Antibody recognition of a MIP18 family-like protein from Lacticaseibacillus

A surface that mixes nonpolar side chains, charged groups and exposed backbone makes competing demands on a binder. Burying the nonpolar parts is favorable, but polar groups stripped of water along the way need new partners. The site on this MIP18 family-like domain-containing protein from Lacticaseibacillus posed that problem for a series of antibody Fv variants. All binding effects were estimated from computed structures, and none was tested by experiment.

Target sequence: MQLADYHATTENIDATTDAALTDALVQAVDPELMVDMLNLGLVYHVRRTDNGDYEVQMLLTQIGCPLTDYLDKMVQHAIALVAPDAQVRVQFRLTPAWTMDRMSRVARMTLGV

Starting design: VH: QVQLVQSGAEVKKPGASVKVSCKASGYTFTKLAINWVRQATGQGLEWMGWIIPGLGLTGYAQKFQGRVTMTRNTSISTAYMELSSLRSEDTAVYYCARPGEKKTPGGFHYWGQGTTVTVSS VL: QSVLTQPPSVSAAPGQKVTISCSGSSSNIGLDYVSWYQQLPGTAPKLLIYDNNKRASGIPDRFSGSKSGTSATLGITGLQTGDEADYYCGTPDEDEDTGLVFGGGTKLTVL

The predicted pose of the binder on its target:
Amino acid sequence: MQLADYHATTENIDATTDAALTDALVQAVDPELMVDMLNLGLVYHVRRTDNGDYEVQMLLTQIGCPLTDYLDKMVQHAIALVAPDAQVRVQFRLTPAWTMDRMSRVARMTLGV
Amino acid sequence: QVQLVQSGAEVKKPGASVKVSCKASGYTFTKLAINWVRQATGQGLEWMGWIIPGLGLTGYAQKFQGRVTMTRNTSISTAYMELSSLRSEDTAVYYCARPGEKKTPGGFHYWGQGTTVTVSS
Amino acid sequence: QSVLTQPPSVSAAPGQKVTISCSGSSSNIGLDYVSWYQQLPGTAPKLLIYDNNKRASGIPDRFSGSKSGTSATLGITGLQTGDEADYYCGTPDEDEDTGLVFGGGTKLTVL
């Protein structure tokens, strides 16, 4: 599986790293939702910088989502499994609007939607 | 002991808005979607939409897109449905409902008691 | 206009059997879980069947569900006067951005 299978775009990430990031992010499960952020369609864009650091853009439906700090920590942890020395910056954005078609079938069944 | 308790009956004039609350207890509120379903007198069930309370993600039925807003306050485990530009056809009982957990997939296993909204001049 | 078609009414005598059909399409019943609800007069709906054929908690085994192709069926045996109610099927619909659809409902009369 690649990040694109979860409606994320990538920049400067080779196929081997993409697969490793995908696996790490899928395993980073929100204990309150029992569904990872990739299956929820929350990861919008992942960029590896020339320094080997990472920038991750995440979608939200509203300003002040109470889970932003938690999601930030989960992304930090997941990327550290693949690139332990990399700095990771997570940006939360409201555009483009998150839509239901970004959720996987598995996520819909788990959340009852 | 899962329980969904809704706010009381409302009487509104055409053109107004109504906001119905649904307080959840007996489970982790952020874990599962809250769905909203309405029923006009003598009519069938009509799904309106859902909200995933932990994330604030929503999905609305096309019929209500642009008139419905679903929100929540996680600190008090309460979901809200607001319907604007009310008209007489919106007179109905409004229910909140919660799906089953992963072990019991499909269907709305828990329902609120319903909130009657009457739109009349 | 319901995407899921149910007969408007069915009737049978106490002790008899009845079935209630729910006809859909490949975008809903053909792909997704079917649920069934009982609604007694003046009450909220109550889940009878989830996941096509599984009984919800506290539902007696005289209620059963099945699905085949794009249709689902609720079966009720040993009819009692207390079963007189409206019955609805429900399922997700993959062709609609709406998420979920209900059948139009079936009024069961126990004569």

Residues are numbered sequentially along each chain, without an antibody numbering scheme. Each design was made from the current lead, the best variant up to that point, and compared with it.

In the starting model, heavy-chain W50, I52, L55 and L57 of CDR-H2 covered a largely nonpolar surface that included target L33, L42, W98, M103 and L111. Heavy-chain A33 formed a backbone-to-backbone hydrogen bond with target L111, while acidic light-chain residues paired with target R105 and R108.

The first design carried heavy-chain K102R in CDR-H3, where the lysine had no persistent contact with the target. Predicted affinity was essentially unchanged, and the starting design remained the current lead. The arginine donated a hydrogen bond to the backbone of target M34, but the cost of immobilizing a flexible side chain may have offset it.

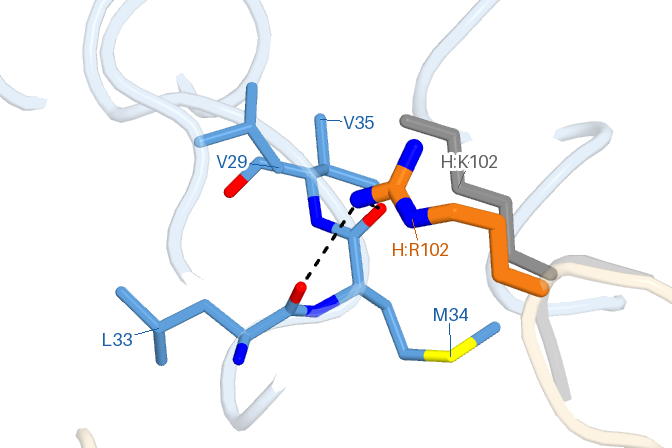
Heavy-chain K102R is shown near target V29, L33, M34 and V35 (blue), with the old side chain (gray) overlaid on the pose of the new one (orange). Throughout, dashed lines are the polar contacts of just the one model drawn; a bond that most other predictions lack is treated as absent in the text.

Light-chain Y33F removed the hydroxyl from a CDR-L1 tyrosine that also lacked a regular partner on the target. This design ranked level with the current lead and was set aside. The phenylalanine rested against target M109, while heavy-chain L55 lost touch with target L40, so the nonpolar gain and loss may have balanced.

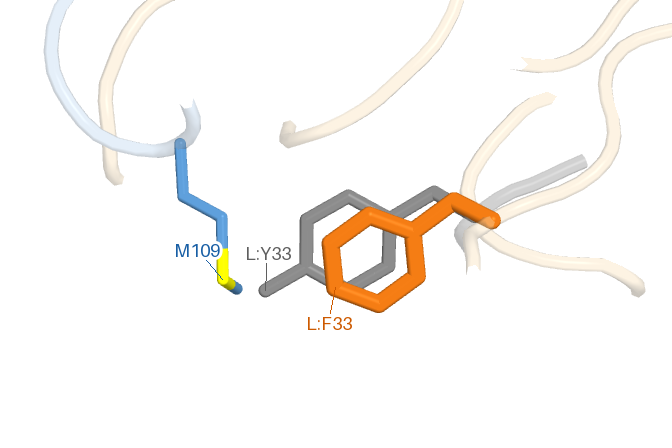
Light-chain Y33F is shown beside target M109.

In CDR-H2, heavy-chain L57T replaced a leucine that lay against target L42, T61 and W98. The design was predicted to bind more weakly and was dropped. Its binding geometry was too uncertain for the threonine's contacts to be assigned. A shorter, more polar side chain would plausibly have covered this mostly nonpolar patch less well.

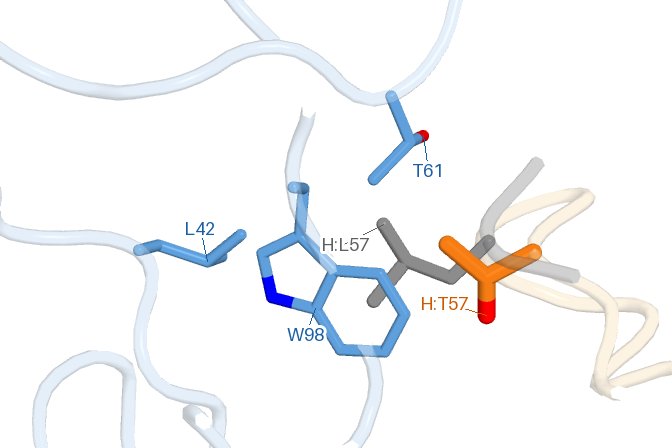
Heavy-chain L57T is shown with target L42, T61 and W98.

Light-chain D32Q neutralized a CDR-L1 aspartate that formed a salt bridge with target R105. The ranking hardly moved, and the aspartate was retained. Glutamine only grazed the arginine, suggesting that the bridge had contributed little on balance, as is common for ion pairs that compete with water.

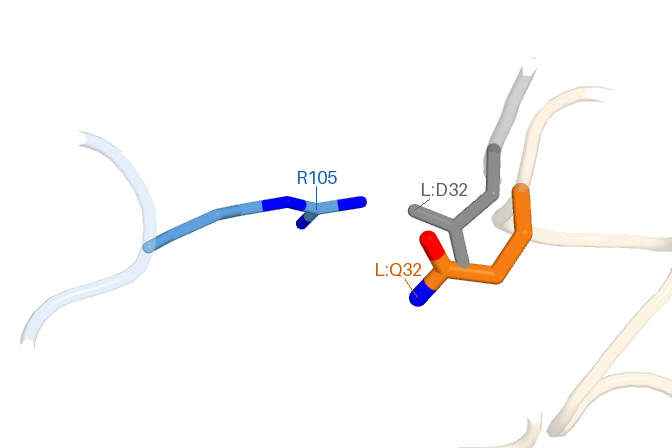
Light-chain D32Q is shown next to target R105.

Light-chain E94Y, in CDR-L3, replaced a glutamate that paired with both target R105 and R108. Predicted affinity was comparable to that of the current lead, which stayed in place. The tyrosine lay against target R108, while the bridge from light-chain D32 to target R105 and a hydrogen bond from the heavy-chain G56 backbone to target T61 disappeared. Either aromatic packing against arginine compensated, or those polar contacts had been worth little.

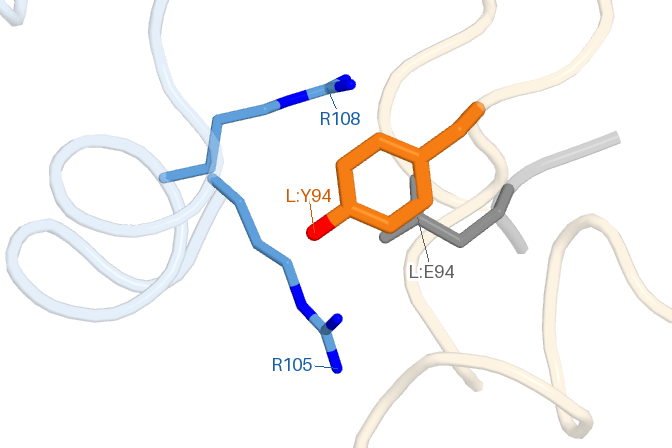
Light-chain E94Y is shown with target R105 and R108.

Light-chain D32G removed altogether the aspartate side chain that paired with target R105. The design ranked about the same and was not carried forward. Glycine made no lasting contact, and heavy-chain L32 and A33 lost their respective packing and hydrogen bond with target L111. The contacts did not explain why those losses were tolerated, but the result agreed with the glutamine variant in suggesting that this charge was dispensable.

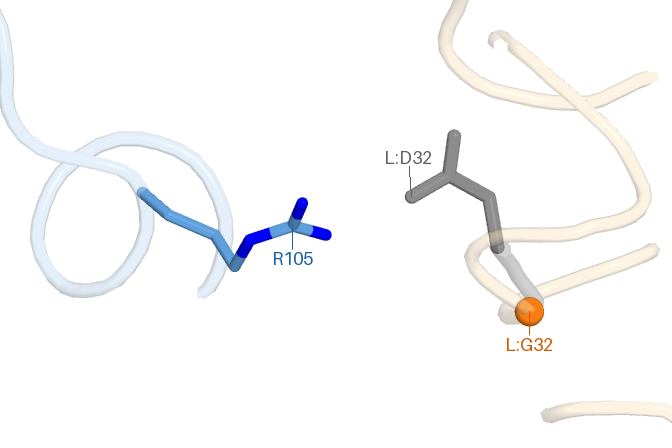
Light-chain D32G is shown with target R105.

Light-chain P92W exchanged a CDR-L3 proline, which had no consistent contact with the target, for tryptophan. Predicted affinity was higher, and this design became the current lead. The indole lay against target M100, R108 and V113, and burial of this additional surface probably drove the gain. Light-chain D32 also acquired a bridge to target R108, while light-chain E96 came near the like charge of target D101, a potentially repulsive approach.

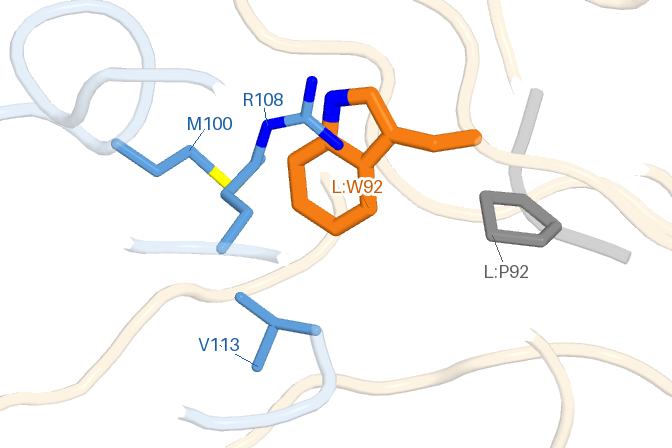
Light-chain P92W is shown among target M100, R108 and V113.

Heavy-chain G56Y placed an aromatic ring on a CDR-H2 glycine that, in the current lead, only brushed target T61. The design was predicted to bind about as tightly, so glycine stayed. The tyrosine backbone hydrogen-bonded to target T61, and the residue packed against target Q62. These contacts may have done no more than repay the loss of glycine's freedom to adopt unusual backbone angles.

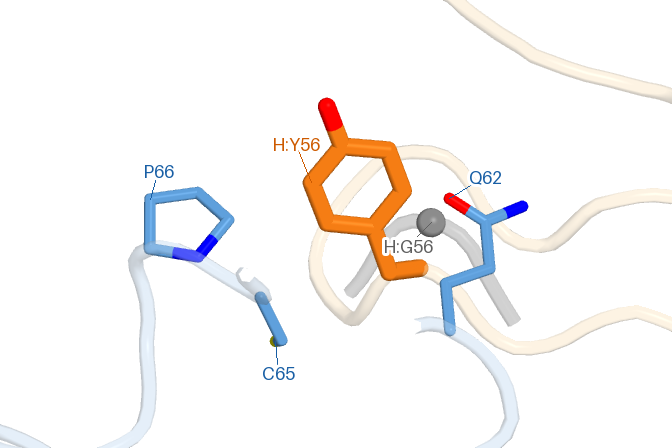
Heavy-chain G56Y is shown near target Q62, C65 and P66.

Heavy-chain A33G took the methyl group from the CDR-H1 residue whose backbone was hydrogen-bonded to that of target L111. The design ranked higher, and the substitution joined light-chain W92 in the current lead. The hydrogen bond persisted, and heavy-chain I52 regained a contact with target M103 seen in the starting model. Removing the methyl may have let the neighboring loops settle more closely on the target.

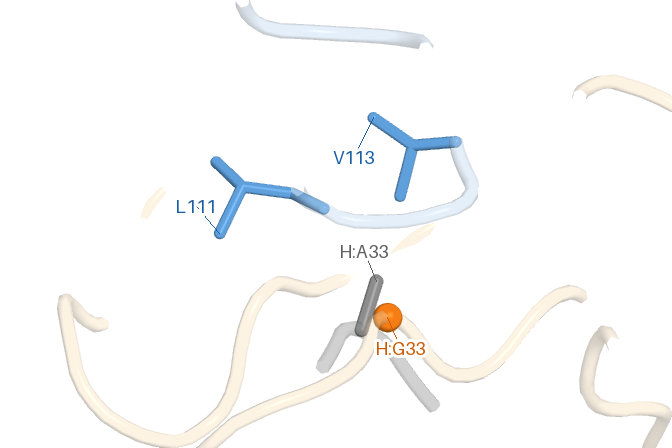
Heavy-chain A33G is shown with target L111 and V113.

The next design combined heavy-chain P99L in CDR-H3 with light-chain G99M in CDR-L3. The proline had rested on target G112, and the glycine had marginal contact with target M100. There was no appreciable change in predicted affinity, and neither substitution was kept. Leucine maintained the contact with target G112, whereas methionine found no stable partner. Light-chain T98 gained packing and a backbone hydrogen bond with target R108, but light-chain W92 lost target M100 and R108, and light-chain L31 lost a backbone hydrogen bond to target R105. The changes may have cancelled, although the effects of the two substitutions could not be separated.

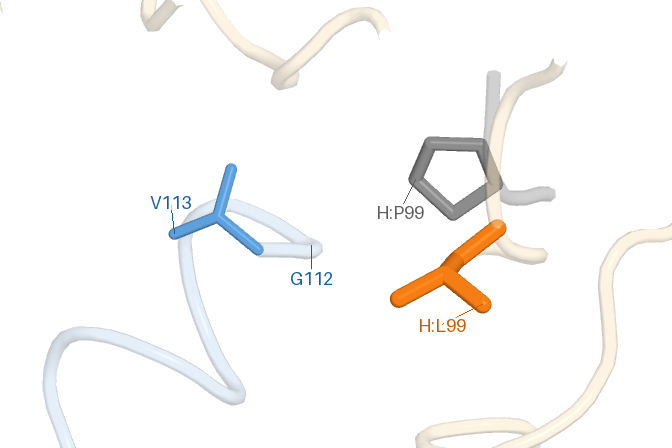
Heavy-chain P99L is shown beside target G112 and V113.

Light-chain W92P restored proline in place of the tryptophan that lay against target M100, R108 and V113. This design ranked lower, and the current lead kept its tryptophan. Proline held none of those contacts. Light-chain E96 was no longer close to target D101, but any relief of repulsion was apparently worth less than the lost packing.

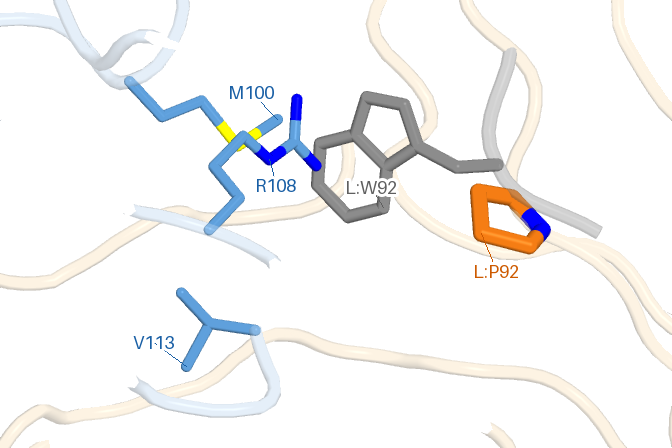
Light-chain W92P is shown with target M100, R108 and V113.

Heavy-chain G54R introduced a long cationic side chain at a CDR-H2 glycine that scarcely reached target L67. The design was predicted to bind more tightly and became the current lead. Arginine formed salt bridges with target D30 and E32 and packed against both, as well as target L33 and L67. Heavy-chain L55 gained a backbone hydrogen bond to target T61 but lost target L40, and heavy-chain I52 lost target M103. The likely advantage was a double match, with the charged tip meeting the acids and the aliphatic stem meeting the leucines.

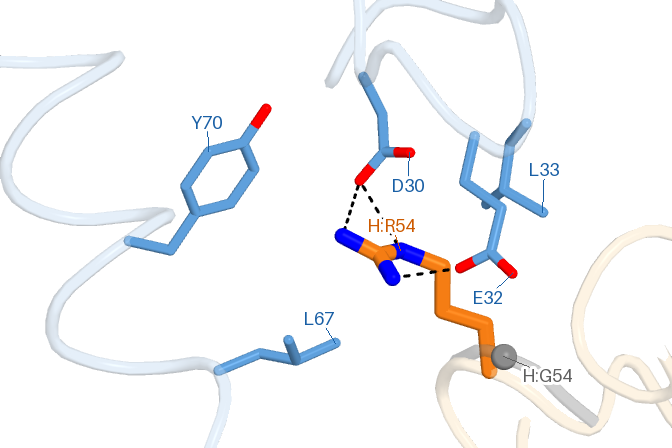
Heavy-chain G54R is shown among target D30, E32, L33, L67 and Y70.

Light-chain W92R put arginine in place of the indole that contacted target M100, R108 and V113. Predicted affinity was lower, and the substitution was discarded. The arginine hydrogen-bonded to the backbone of target V113 but did not reproduce the packing. Heavy-chain W47 lost target M100 and light-chain D32 lost its bridge to target R108, although heavy-chain N35 and I52 gained contacts. Taken with the proline result, this suggested a need for a broad nonpolar face, and a positive charge near target R108 may have added a penalty.

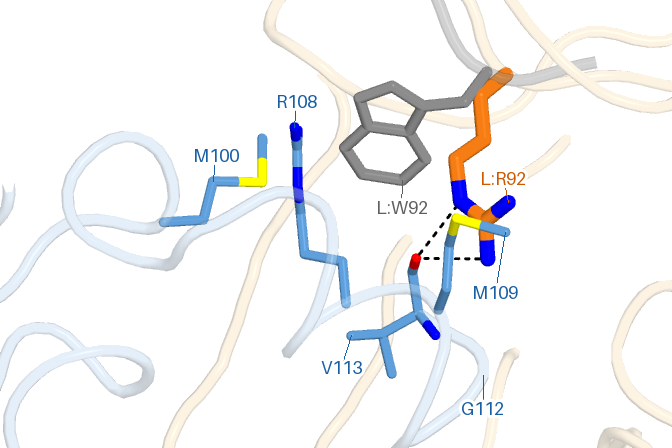
Light-chain W92R is shown with target M100, R108, M109, G112 and V113.

Heavy-chain G59E added a carboxylate side chain in CDR-H2, where glycine had only skimmed target M100. The design ranked far lower, leaving the current lead unchanged. Glutamate packed against target M100, but heavy-chain W47 lost its contact with that methionine, and light-chain D32 and W92 lost their interactions with target R108. The new side chain probably crowded this region and brought a poorly solvated charge against nonpolar surface.

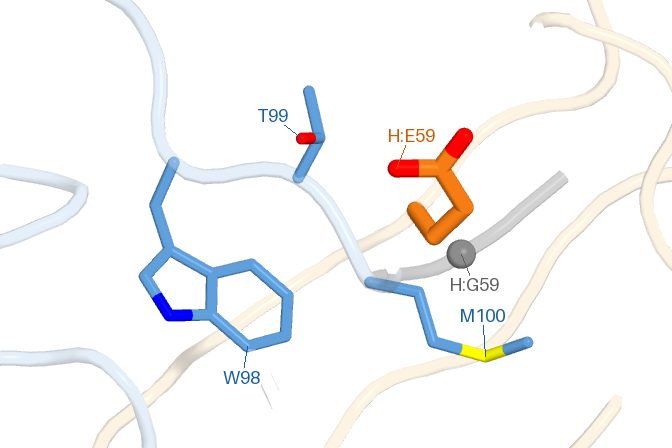
Heavy-chain G59E is shown near target W98, T99 and M100.

Heavy-chain N35S and L57K were introduced together. The CDR-H1 asparagine had made glancing contact with target G112 and V113, and the leucine had packed against target L42 and W98. The design was predicted to bind much more weakly, and both substitutions were dropped. Serine made no sustained contact. Lysine hydrogen-bonded to target T61 and the L60 backbone and lay against target L60 and W98, while heavy-chain I52 regained target M103. Hydrogen bonds may have been poor compensation for partly burying a charge. That reading fitted the earlier threonine result, but a cost from the serine could not be excluded.

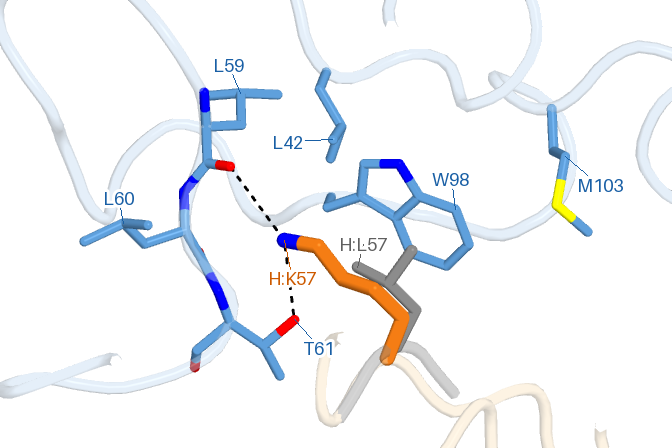
Heavy-chain L57K is shown among target L42, L59, L60, T61, W98 and M103.

Another design paired heavy-chain R54K with heavy-chain P99A. The arginine had bridged target D30 and E32 and lain along target L33 and L67, while the proline had rested on target G112. Predicted affinity was higher, and both substitutions entered the current lead. Lysine preserved the bridges and leucine contacts, and alanine still met target G112. Heavy-chain N35 gained a hydrogen bond to the target G112 backbone, and heavy-chain I52 gained packing against target M103 and V113. The smaller residues may have allowed a closer fit, but neither could be credited alone.

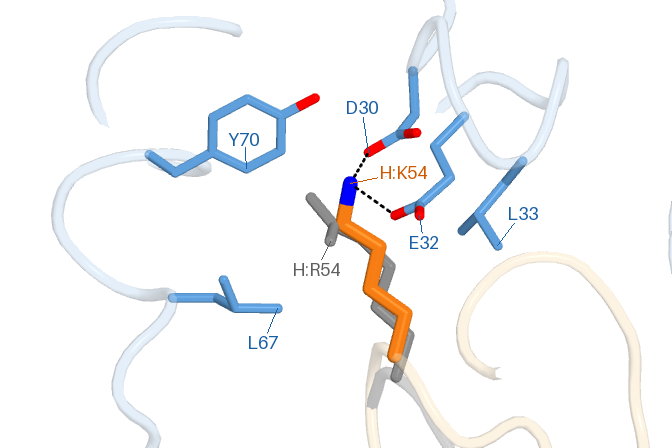
Heavy-chain R54K is shown with target D30, E32, L33, L67 and Y70.

Heavy-chain G33A was combined with light-chain L31N in CDR-L1. The glycine and leucine had hydrogen-bonded through their backbones to target L111 and R105, respectively. The design ranked lower and was not retained. Both hydrogen bonds survived, but heavy-chain I52 lost contact with target V113. The earlier comparison of alanine with glycine pointed to the restored methyl as a likely cause, although the asparagine may also have contributed.

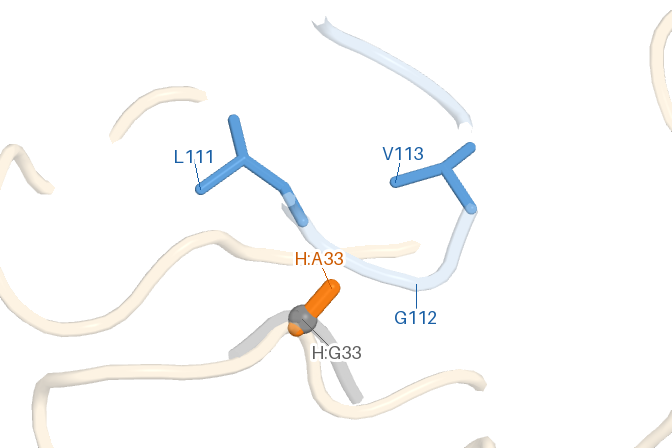
Heavy-chain G33A is shown beside target L111, G112 and V113.

The best design overall therefore differed from the start by heavy-chain A33G, G54K and P99A and light-chain P92W. It ranked far higher than the starting design, and its interface was modeled with confidence.

Final design: VH: QVQLVQSGAEVKKPGASVKVSCKASGYTFTKLGINWVRQATGQGLEWMGWIIPKLGLTGYAQKFQGRVTMTRNTSISTAYMELSSLRSEDTAVYYCARAGEKKTPGGFHYWGQGTTVTVSS VL: QSVLTQPPSVSAAPGQKVTISCSGSSSNIGLDYVSWYQQLPGTAPKLLIYDNNKRASGIPDRFSGSKSGTSATLGITGLQTGDEADYYCGTWDEDEDTGLVFGGGTKLTVL

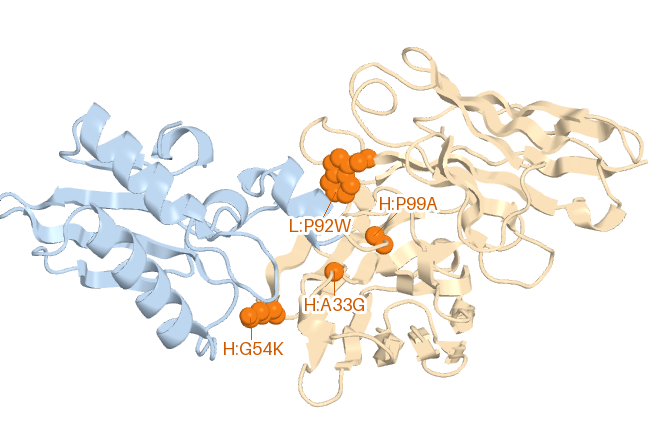
The whole final complex is shown with the target in pale blue, the binder in pale orange and the side chains that differ from the start as orange spheres.

The predictions favored a nonpolar core in which heavy-chain W47, W50, I52, L55 and L57 covered the surface around target L33, W98, M100, M103 and L111, extended by tryptophan at light-chain 92 against target M100, R108 and V113. They also favored a long cationic side chain at heavy-chain 54, able to reach target D30 and E32 while lying on the nearby leucines. Glycine was preferred at heavy-chain 33, against the target backbone, whereas alanine at heavy-chain 99 was supported only in combination with heavy-chain K54.

The salt bridges from light-chain D32 and E94 appeared replaceable, and added contacts at heavy-chain 56 and 102 or light-chain 33 brought no predicted benefit. The predictions argued against proline or arginine at light-chain 92, against exchanging heavy-chain L57 for a polar residue, and strongly against glutamate in place of heavy-chain G59 beside target M100.